Designing a minibinder against a bacterial thioesterase domain-containing protein

How does a small protein hold on to a surface that mixes oily side chains, charged groups and strand backbone? The site on this bacterial thioesterase domain-containing protein has all three, spread over strands, helices and a loop. A partner must cover nonpolar surface without leaving polar groups buried and unpaired.

Target sequence: MQAKTDHDVYELPVSLTEADIDELDHVNNTVYLRWVQEAAIAHWRHTASVRQQAEIVWVVLRHEIDYKRPARLGDDVKARTWVGTATTHAFDRHTEIRRAADDRLLARARTVWCPIDLETGRPMKVDDDVRRRFSVSEAPRTSP

Starting binder, 63 residues: RRIVRVDVYREADDLLKLEVTFDDGSIQFFDILFRPGNKKPRKIIRWVLREFLGQDADPKFVN

Backbone model:
Amino acid sequence: MQAKTDHDVYELPVSLTEADIDELDHVNNTVYLRWVQEAAIAHWRHTASVRQQAEIVWVVLRHEIDYKRPARLGDDVKARTWVGTATTHAFDRHTEIRRAADDRLLARARTVWCPIDLETGRPMKVDDDVRRRFSVSEAPRTSP
Amino acid sequence: RRIVRVDVYREADDLLKLEVTFDDGSIQFFDILFRPGNKKPRKIIRWVLREFLGQDADPKFVN
Repeated sequence: MQAKTDHDVYELPVSLTEADIDELDHVNNTVYLRWVQEAAIAHWRHTASVRQQAEIVWVVLRHEIDYKRPARLGDDVKARTWVGTATTHAFDRHTEIRRAADDRLLARARTVWCPIDLETGRPMKVDDDVRRRFSVSEAPRTSP
Repeated sequence: RRIVRVDVYREADDLLKLEVTFDDGSIQFFDILFRPGNKKPRKIIRWVLREFLGQDADPKFVN
């Protein structure tokens, strides 16, 4: 039994329609990226303060997606997302796309988000309040 | 490689997708999440291009 959760985990259902299906009756791989992005945005909107949402712009620097199993039309799909580590200038977000009926992993993603100060247009530090709200871990520091 | 085109898609009120096309035919994407109702997305877009690609270009809004 885990004693406690290290991270703030956010879960939401995501939409799947016929427009998302390719010629092989599988969900197009680009749709998984849409779901990853929707989950990150929803988590930000739910958890960040009104001021943080007004003052911070986020830029995605990198997506890494492992496709494990296809989603198919008729599946109820959910996204489960959290921020694992935060560096001075980035959130390292993890997202799992899962089938709701059996909780099987359909895709796993890592997304790097860089916060930008809206007024200056420059990368900003991820401040302590944001770190607390998202229950993030510090990136390991090298100690040879 | 040099930027030859920057297409901007507004995916939501608070979300832009940049599709950056280079002279070698390669394409790079950026997602930008900002406050809903932001009236000055061009400044942010040009900053992203300079910060992460070291270049500048006029973005073209597709929608």

The binder's third strand pairs with the backbone of target W58 and V60, and its helix lies against the target's strands and loop. Every structure and outcome here is computed, and none is measured. Each trial makes its swaps in the running best, initially the starting binder.

1. Problem: Binder R35 rests on target A54, and binder F52 on target V59, L61 and C114. Are R35S and F52D likely to make the binder stickier? Solution: No, it is predicted to be less sticky. No reliable pose emerges. A carboxylate probably suits that nonpolar patch poorly, though either swap could be responsible.

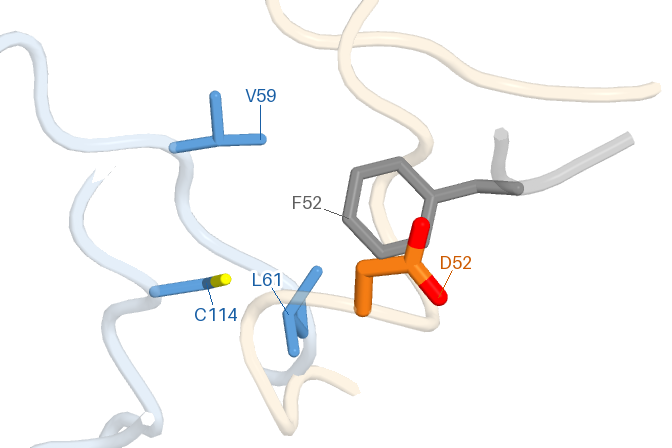
F52D, overlaid on the earlier pose, near target V59, L61 and C114, with the old side chain gray, the new one orange and target residues blue. The close-ups each come from a single predicted structure, whose polar contacts are dashed; the text goes by what most predictions agree on, which may be fewer bonds.

2. Problem: Binder L15, on the second strand, touches target Q37 and I41, while binder loop residue F34 touches target V57. The claim is that L15F with F34M makes a better binder. Agree or disagree? Solution: Agree, it is predicted to bind better, and both swaps carry forward. F15 keeps the same partners, M34 only grazes target V57, and binder D31 loses its hydrogen bond to target Q37. The ring may cover the target helix more fully, but neither swap is tested alone.

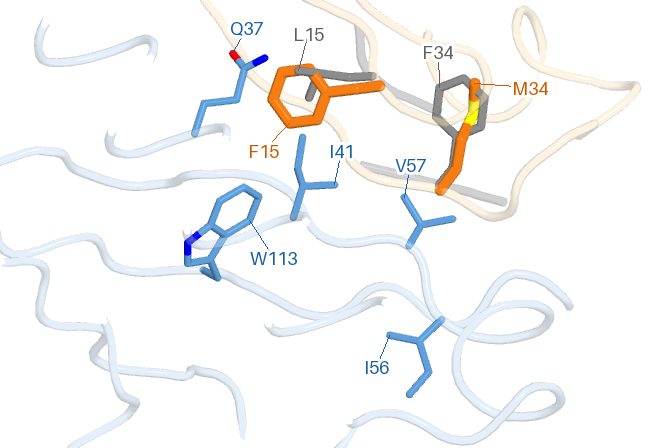
L15F and F34M with target Q37, I41, V57 and W113.

3. Problem: On the pairing strand, binder D31 meets target V60 and hydrogen-bonds to target H63, while binder L33 nestles against target I41, W44 and W58. Is the variant with D31T and L33F stronger or weaker than the running best? Solution: Far weaker, by prediction. It has no dependable pose. Crowding at the paired strands is one possibility, with the blame unassigned.

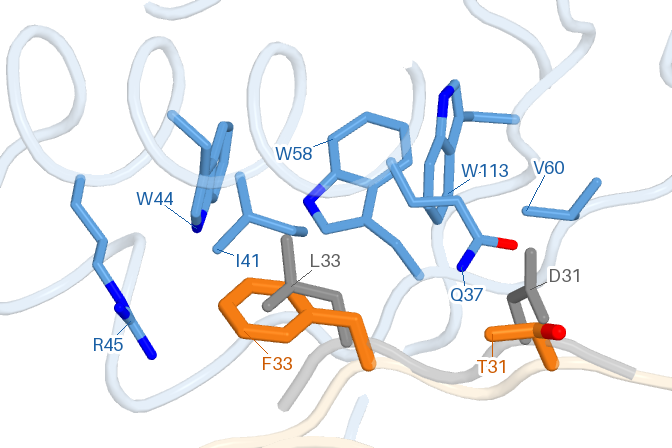
D31T and L33F among target Q37, I41, W44, W58 and V60.

4. Problem: Binder D31 contacts target V60 and H63, and E51 on the binder's helix leans on target P123. Are D31M and E51Y likely to add stickiness? Solution: No, the variant is expected to be less sticky. Its placement is uncertain, so contacts offer no explanation. Both swaps trade a negative charge for bulk, and their effects cannot be separated.

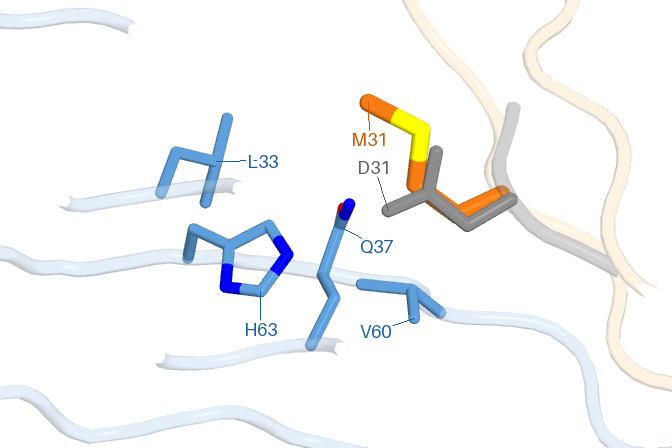
D31M beside the target's L33, Q37, V60 and H63.

5. Problem: Binder F52 covers target V59, L61 and C114. Suppose someone claims that F52M improves on the running best. Agree or disagree? Solution: Disagree; predicted binding is far worse. No trustworthy pose remains. Methionine is also nonpolar, so this patch seems to want the broad, rigid shape of the ring as well as its oiliness.

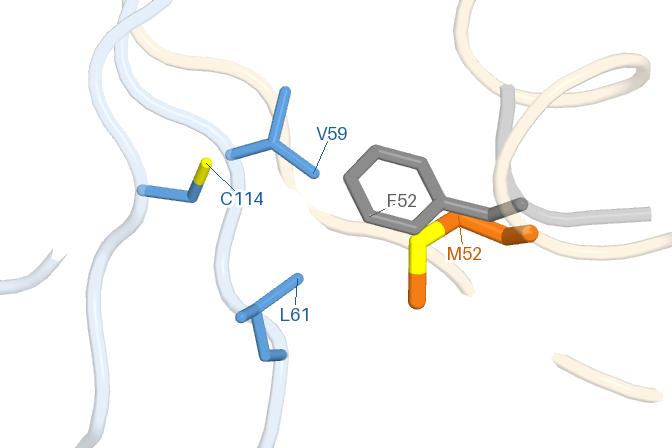
F52M beside target V59, L61 and C114.

6. Problem: Binder L33 sits among target I41, W44 and W58. Which better describes L33F on its own, a stronger binder or a weaker one? Solution: A far weaker one, as modelled. Again the pose is unresolved. This swap suffices for a large loss without D31T, perhaps because a rigid ring cannot fit where branched leucine does.

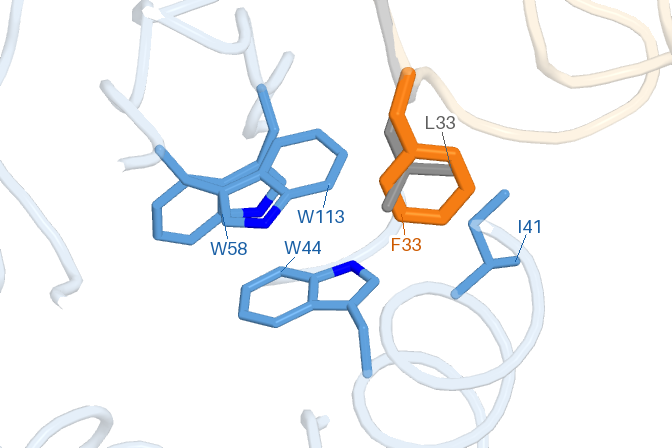
L33F among target I41, W44, W58 and W113.

7. Problem: Binder loop residue N38 brushes target L118, and binder helix residue W47 lies on target L118, T120 and G121. Are N38S and W47D likely to make the binder stickier? Solution: Yes, it is predicted to be far stickier, and becomes the running best. S38 makes no lasting contact, D47 touches target G121, and binder K43 gains hydrogen bonds to the backbone of target L118 and E119. Removing the bulky indole may let the lysine reach this loop, and aspartate, a helical turn away, may steady it. S38 could also contribute.

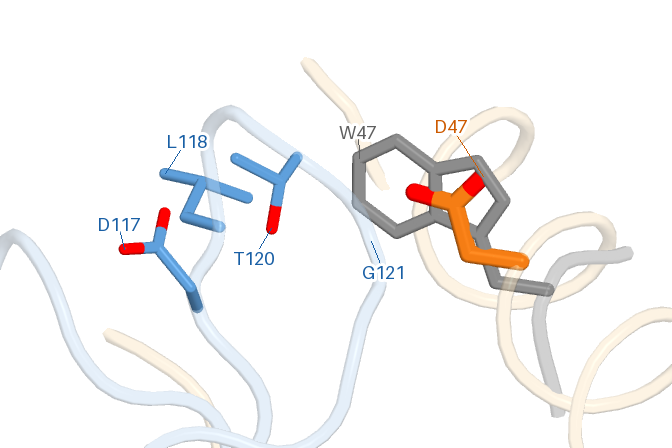
W47D beside target D117, L118, T120 and G121.

8. Problem: Binder D31 now rests on target V60 and pairs with its backbone. The claim is that D31S binds better. Agree or disagree? Solution: Disagree; computed binding is about equal, and D31 stays. Serine keeps both interactions and adds a hydrogen bond to target Q37. That bond may merely replace one to water, and the aspartate's charge appears dispensable.

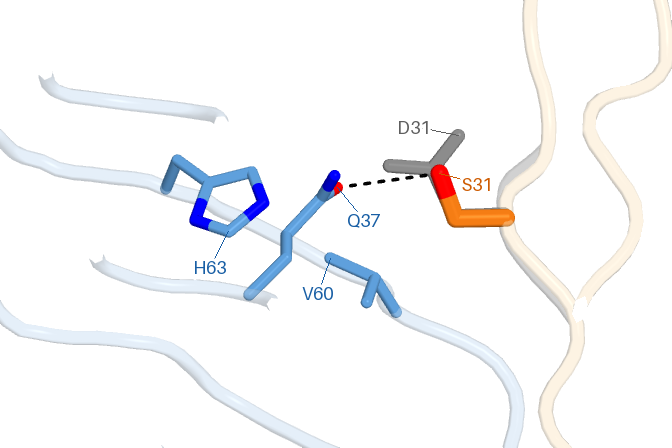
D31S with target Q37, V60 and H63.

9. Problem: Binder F15 touches target Q37 and I41, and binder L33 touches target I41, W44, W58 and W113. Do F15T and L33V give a stronger binder or a weaker one? Solution: A far weaker one, by prediction. T15 loses target Q37, and V33 keeps its backbone pairing but no longer lies against target W44 or W58. Binder F52 also slips off target V59. The smaller side chains probably leave the interface underfilled.

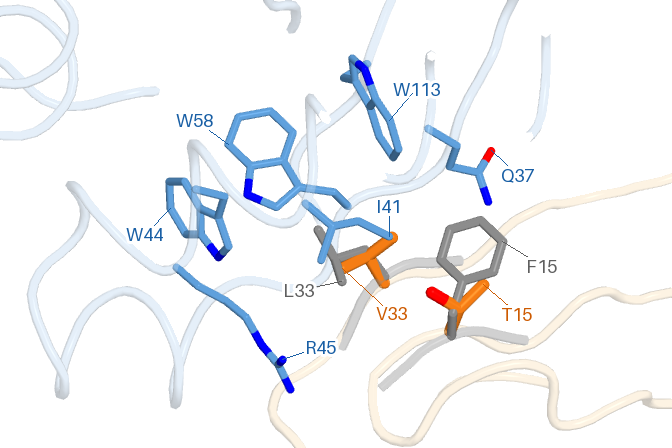
F15T and L33V among target Q37, I41, W44, W58 and W113.

10. Problem: Binder D31 lies against target V60, and binder L33 against target I41 and the neighbouring tryptophans. Are D31L and L33Y likely to increase stickiness? Solution: No, the modelled variant is far less sticky. The strands stay paired and L31 reaches target Q37, but Y33 loses target W44 and W113, and binder K43 loses its bond to target L118. Tyrosine may fit badly, as phenylalanine seems to, although D31L could share the blame.

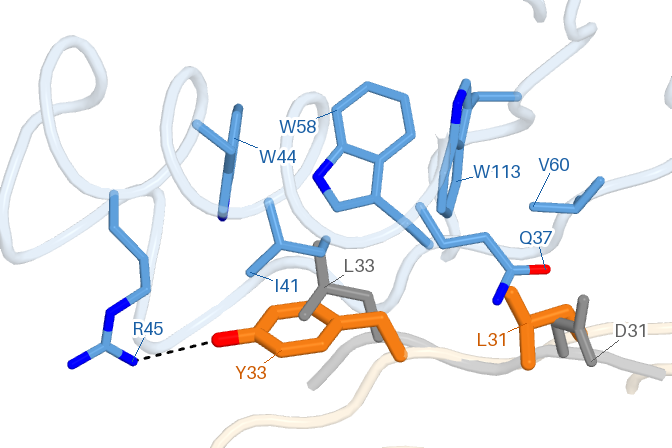
D31L and L33Y among target Q37, I41, W44, W58, V60 and W113.

11. Problem: Binder F15 meets target Q37 and I41, while I44 on the binder's helix meets target V57 and L118. The claim is that F15Y with I44L beats the running best. Agree or disagree? Solution: Disagree; it is expected to bind worse. Y15 adds target W113, but L44 loses target L118, as does the hydrogen bond from binder K43. Leucine's different branching may loosen the hold on the loop, or the added hydroxyl may be costly to bury.

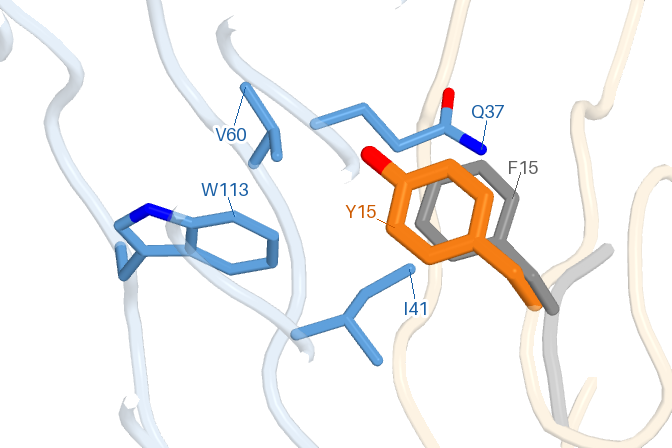
F15Y with target Q37, I41, V60 and W113.

12. Problem: Binder loop residue D14 forms a salt bridge with target R45, and binder L33 occupies the cluster around target I41 and W44. Is the variant with D14W and L33R stronger or weaker? Solution: Far weaker, as computed. It cannot be placed with confidence. Removing an acid near target R45 while pushing a positive charge into a nonpolar cluster plausibly hurts on both counts.

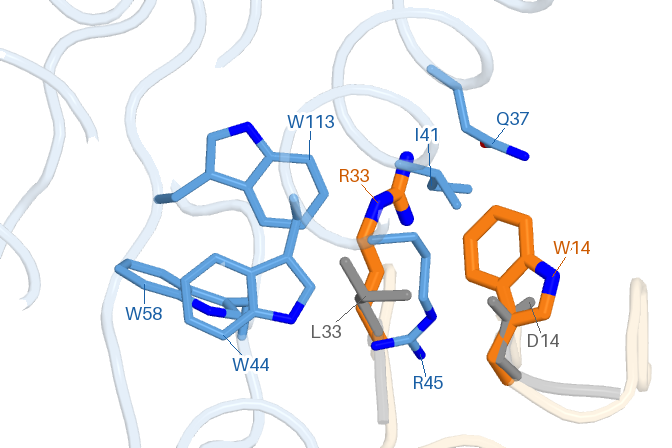
D14W and L33R, overlaid on the earlier pose, near target I41, W44, R45 and W58.

13. Problem: Binder strand residues E11 and F30 only skim target Q37 and V59, respectively. Are E11D and F30A likely to make the binder stickier? Solution: No, it is predicted to be far less sticky. No reliable pose results, and such faint contacts do not explain the loss. F30 may support the binder's own fold, but that is conjecture.

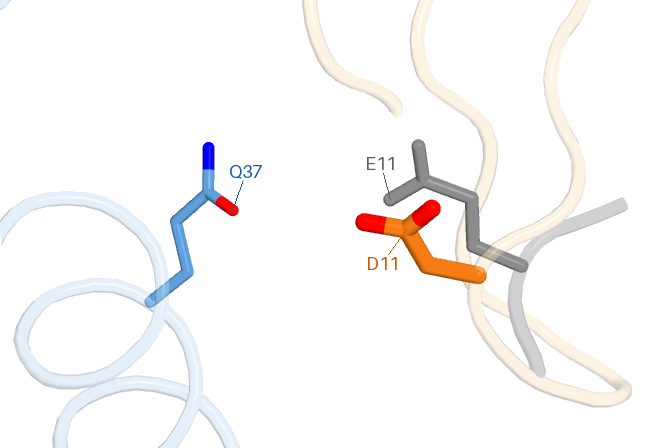
E11D beside target Q37.

14. Problem: Binder D47 touches target G121. Consider the claim that D47H makes a better binder. Agree or disagree? Solution: Disagree; modelled binding is worse. Histidine still touches target G121, but binder K43 loses its bonds to the backbone of target L118 and E119. Those bonds appear with aspartate and with neither histidine nor tryptophan, suggesting that a small acidic neighbour helps position the lysine.

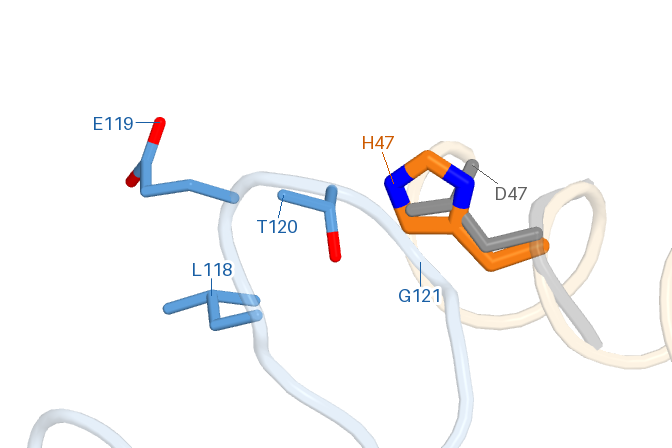
D47H beside target L118, E119, T120 and G121.

15. Problem: Binder F52 now spans target V59, L61, C114 and I116. Which better describes F52G, stronger than the running best or weaker? Solution: Far weaker, by prediction. No convincing pose is found. Glycine has no side chain to cover the patch, and its flexibility may also fray the helix.

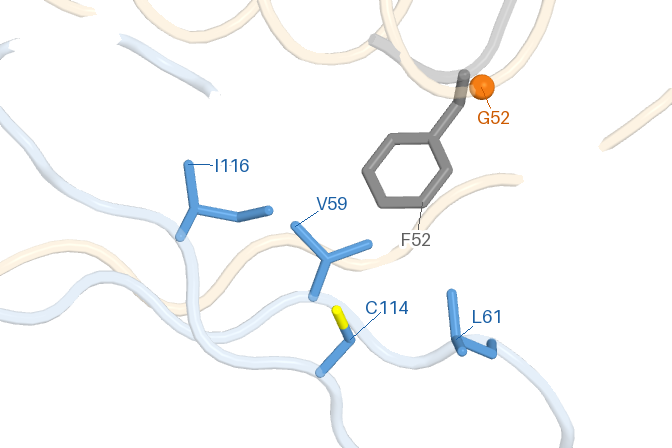
F52G beside target V59, L61, C114 and I116.

16. Problem: Binder R35, in the loop after the pairing strand, rests on target Q53 and A54. Is R35P likely to make the binder stickier? Solution: Yes, it is expected to be stickier, and the swap carries forward. Proline settles against target A54, I56 and V57, while binder P36 picks up target Q53. The compact ring probably suits these nonpolar neighbours and may stiffen the loop in a useful shape.

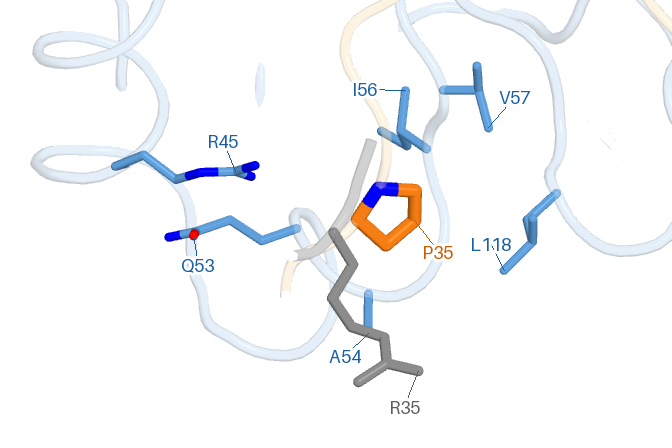
R35P with target Q53, A54, I56 and V57.

17. Problem: Binder F30 grazes target V59, and binder P35 contacts target A54, I56 and V57. The claim is that F30Y with P35Y binds better. Agree or disagree? Solution: Disagree; computed binding is far worse. Y30 still only grazes its partner, while Y35 lies on target Q53 and A54, away from target I56 and V57. Binder P36 loses target Q53. Giving up proline's fit is a plausible cause, though F30Y may matter too.

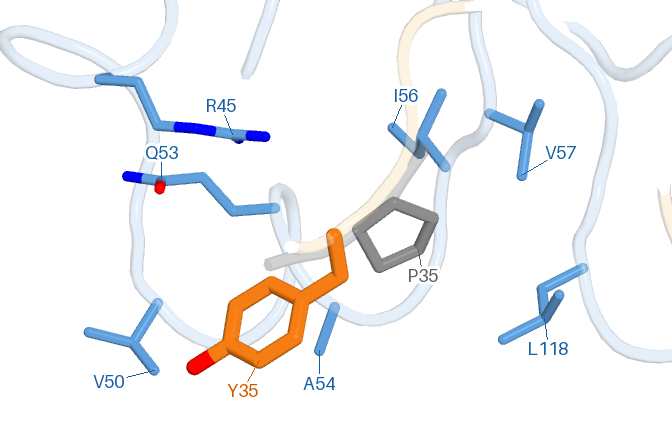
P35Y with target Q53, A54, I56 and V57.

18. Problem: Binder K43 hydrogen-bonds to the backbone of target L118, and binder I44 touches target V57 and L118. Do K43R and I44K give a stronger binder or a weaker one? Solution: A weaker one, as modelled. R43 finds no stable partner. K44 bonds to the backbone of target L118 and E119 and forms a salt bridge with the latter, but loses target V57. Binder P35 also leaves target I56 and V57. The new polar bonds apparently fail to repay the lost nonpolar contact.

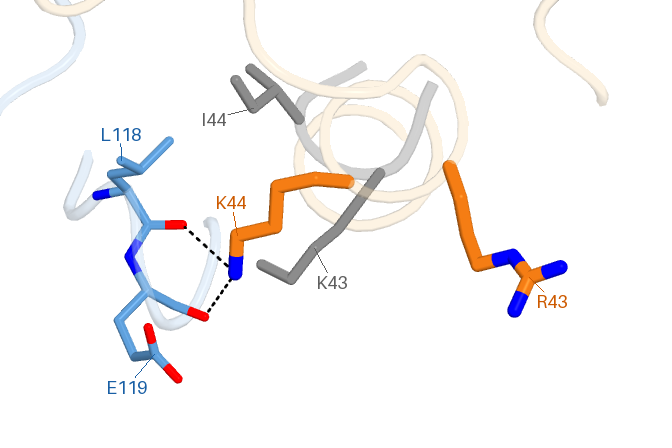
K43R and I44K near target L118 and E119, with the old binder overlaid on the new pose.

19. Problem: Binder P35 sits on target A54, I56 and V57, and binder F52 on target V59, L61, C114 and I116. Are P35A and F52V likely to add stickiness? Solution: No, the variant is predicted to be far less sticky. A35 retains only target A54, V52 scarcely reaches target V59 and L61, and binder E51 loses a salt bridge with target R122. Both replacements seem too small for their patches, though their separate costs are unknown.

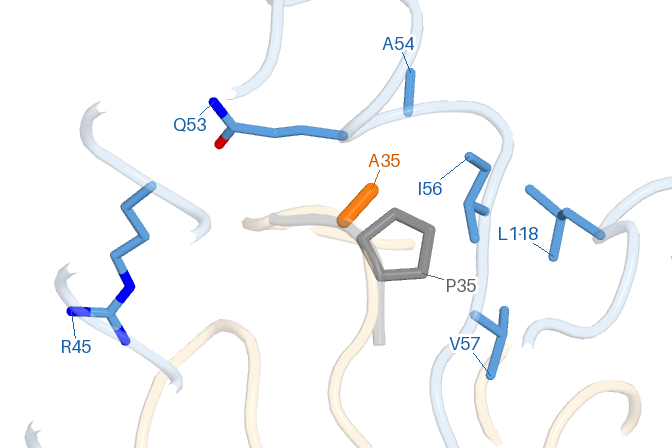
P35A with target Q53, A54, I56 and V57.

The overall best is the design from trial 16, carrying L15F, F34M, R35P, N38S and W47D. It is predicted to bind far better than the start, and its interface is modelled with confidence.

Final sequence: RRIVRVDVYREADDFLKLEVTFDDGSIQFFDILMPPGSKKPRKIIRDVLREFLGQDADPKFVN

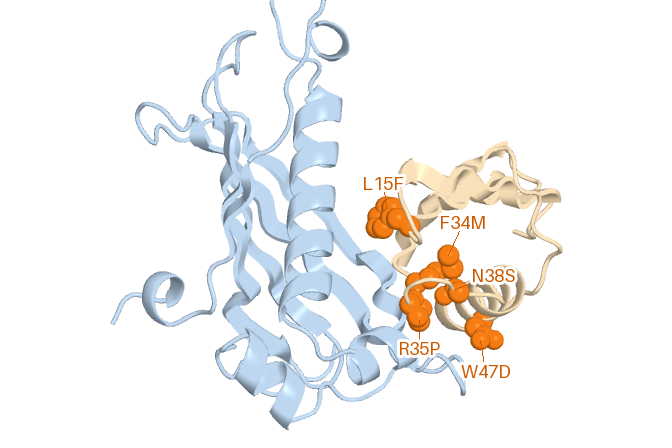
The final complex, with the target pale blue, the binder pale orange and the side chains that differ from the start as orange spheres.

What, then, does this target want? The predictions favor a strand that pairs with target W58 and V60 through binder positions 33 and 31, surrounded by closely fitted nonpolar side chains. They prefer leucine at 33 against target I41, W44 and W58, phenylalanine at 52 over target V59, L61, C114 and I116, and proline at 35 against target A54, I56 and V57. Binder F15 and I44 complete this surface, though the evidence for them comes only from paired swaps.

At the target's loop, the predictions favor binder K43 bonding to the backbone, with a small acidic residue nearby at 47. Binder position 31 accepts either aspartate or serine. They argue against an aromatic ring at 33, a flexible or small side chain at 52, and a ring at 47. Less directly, they also discourage shrinking or charging position 33, and trading nonpolar contact at 44 for extra polar bonds.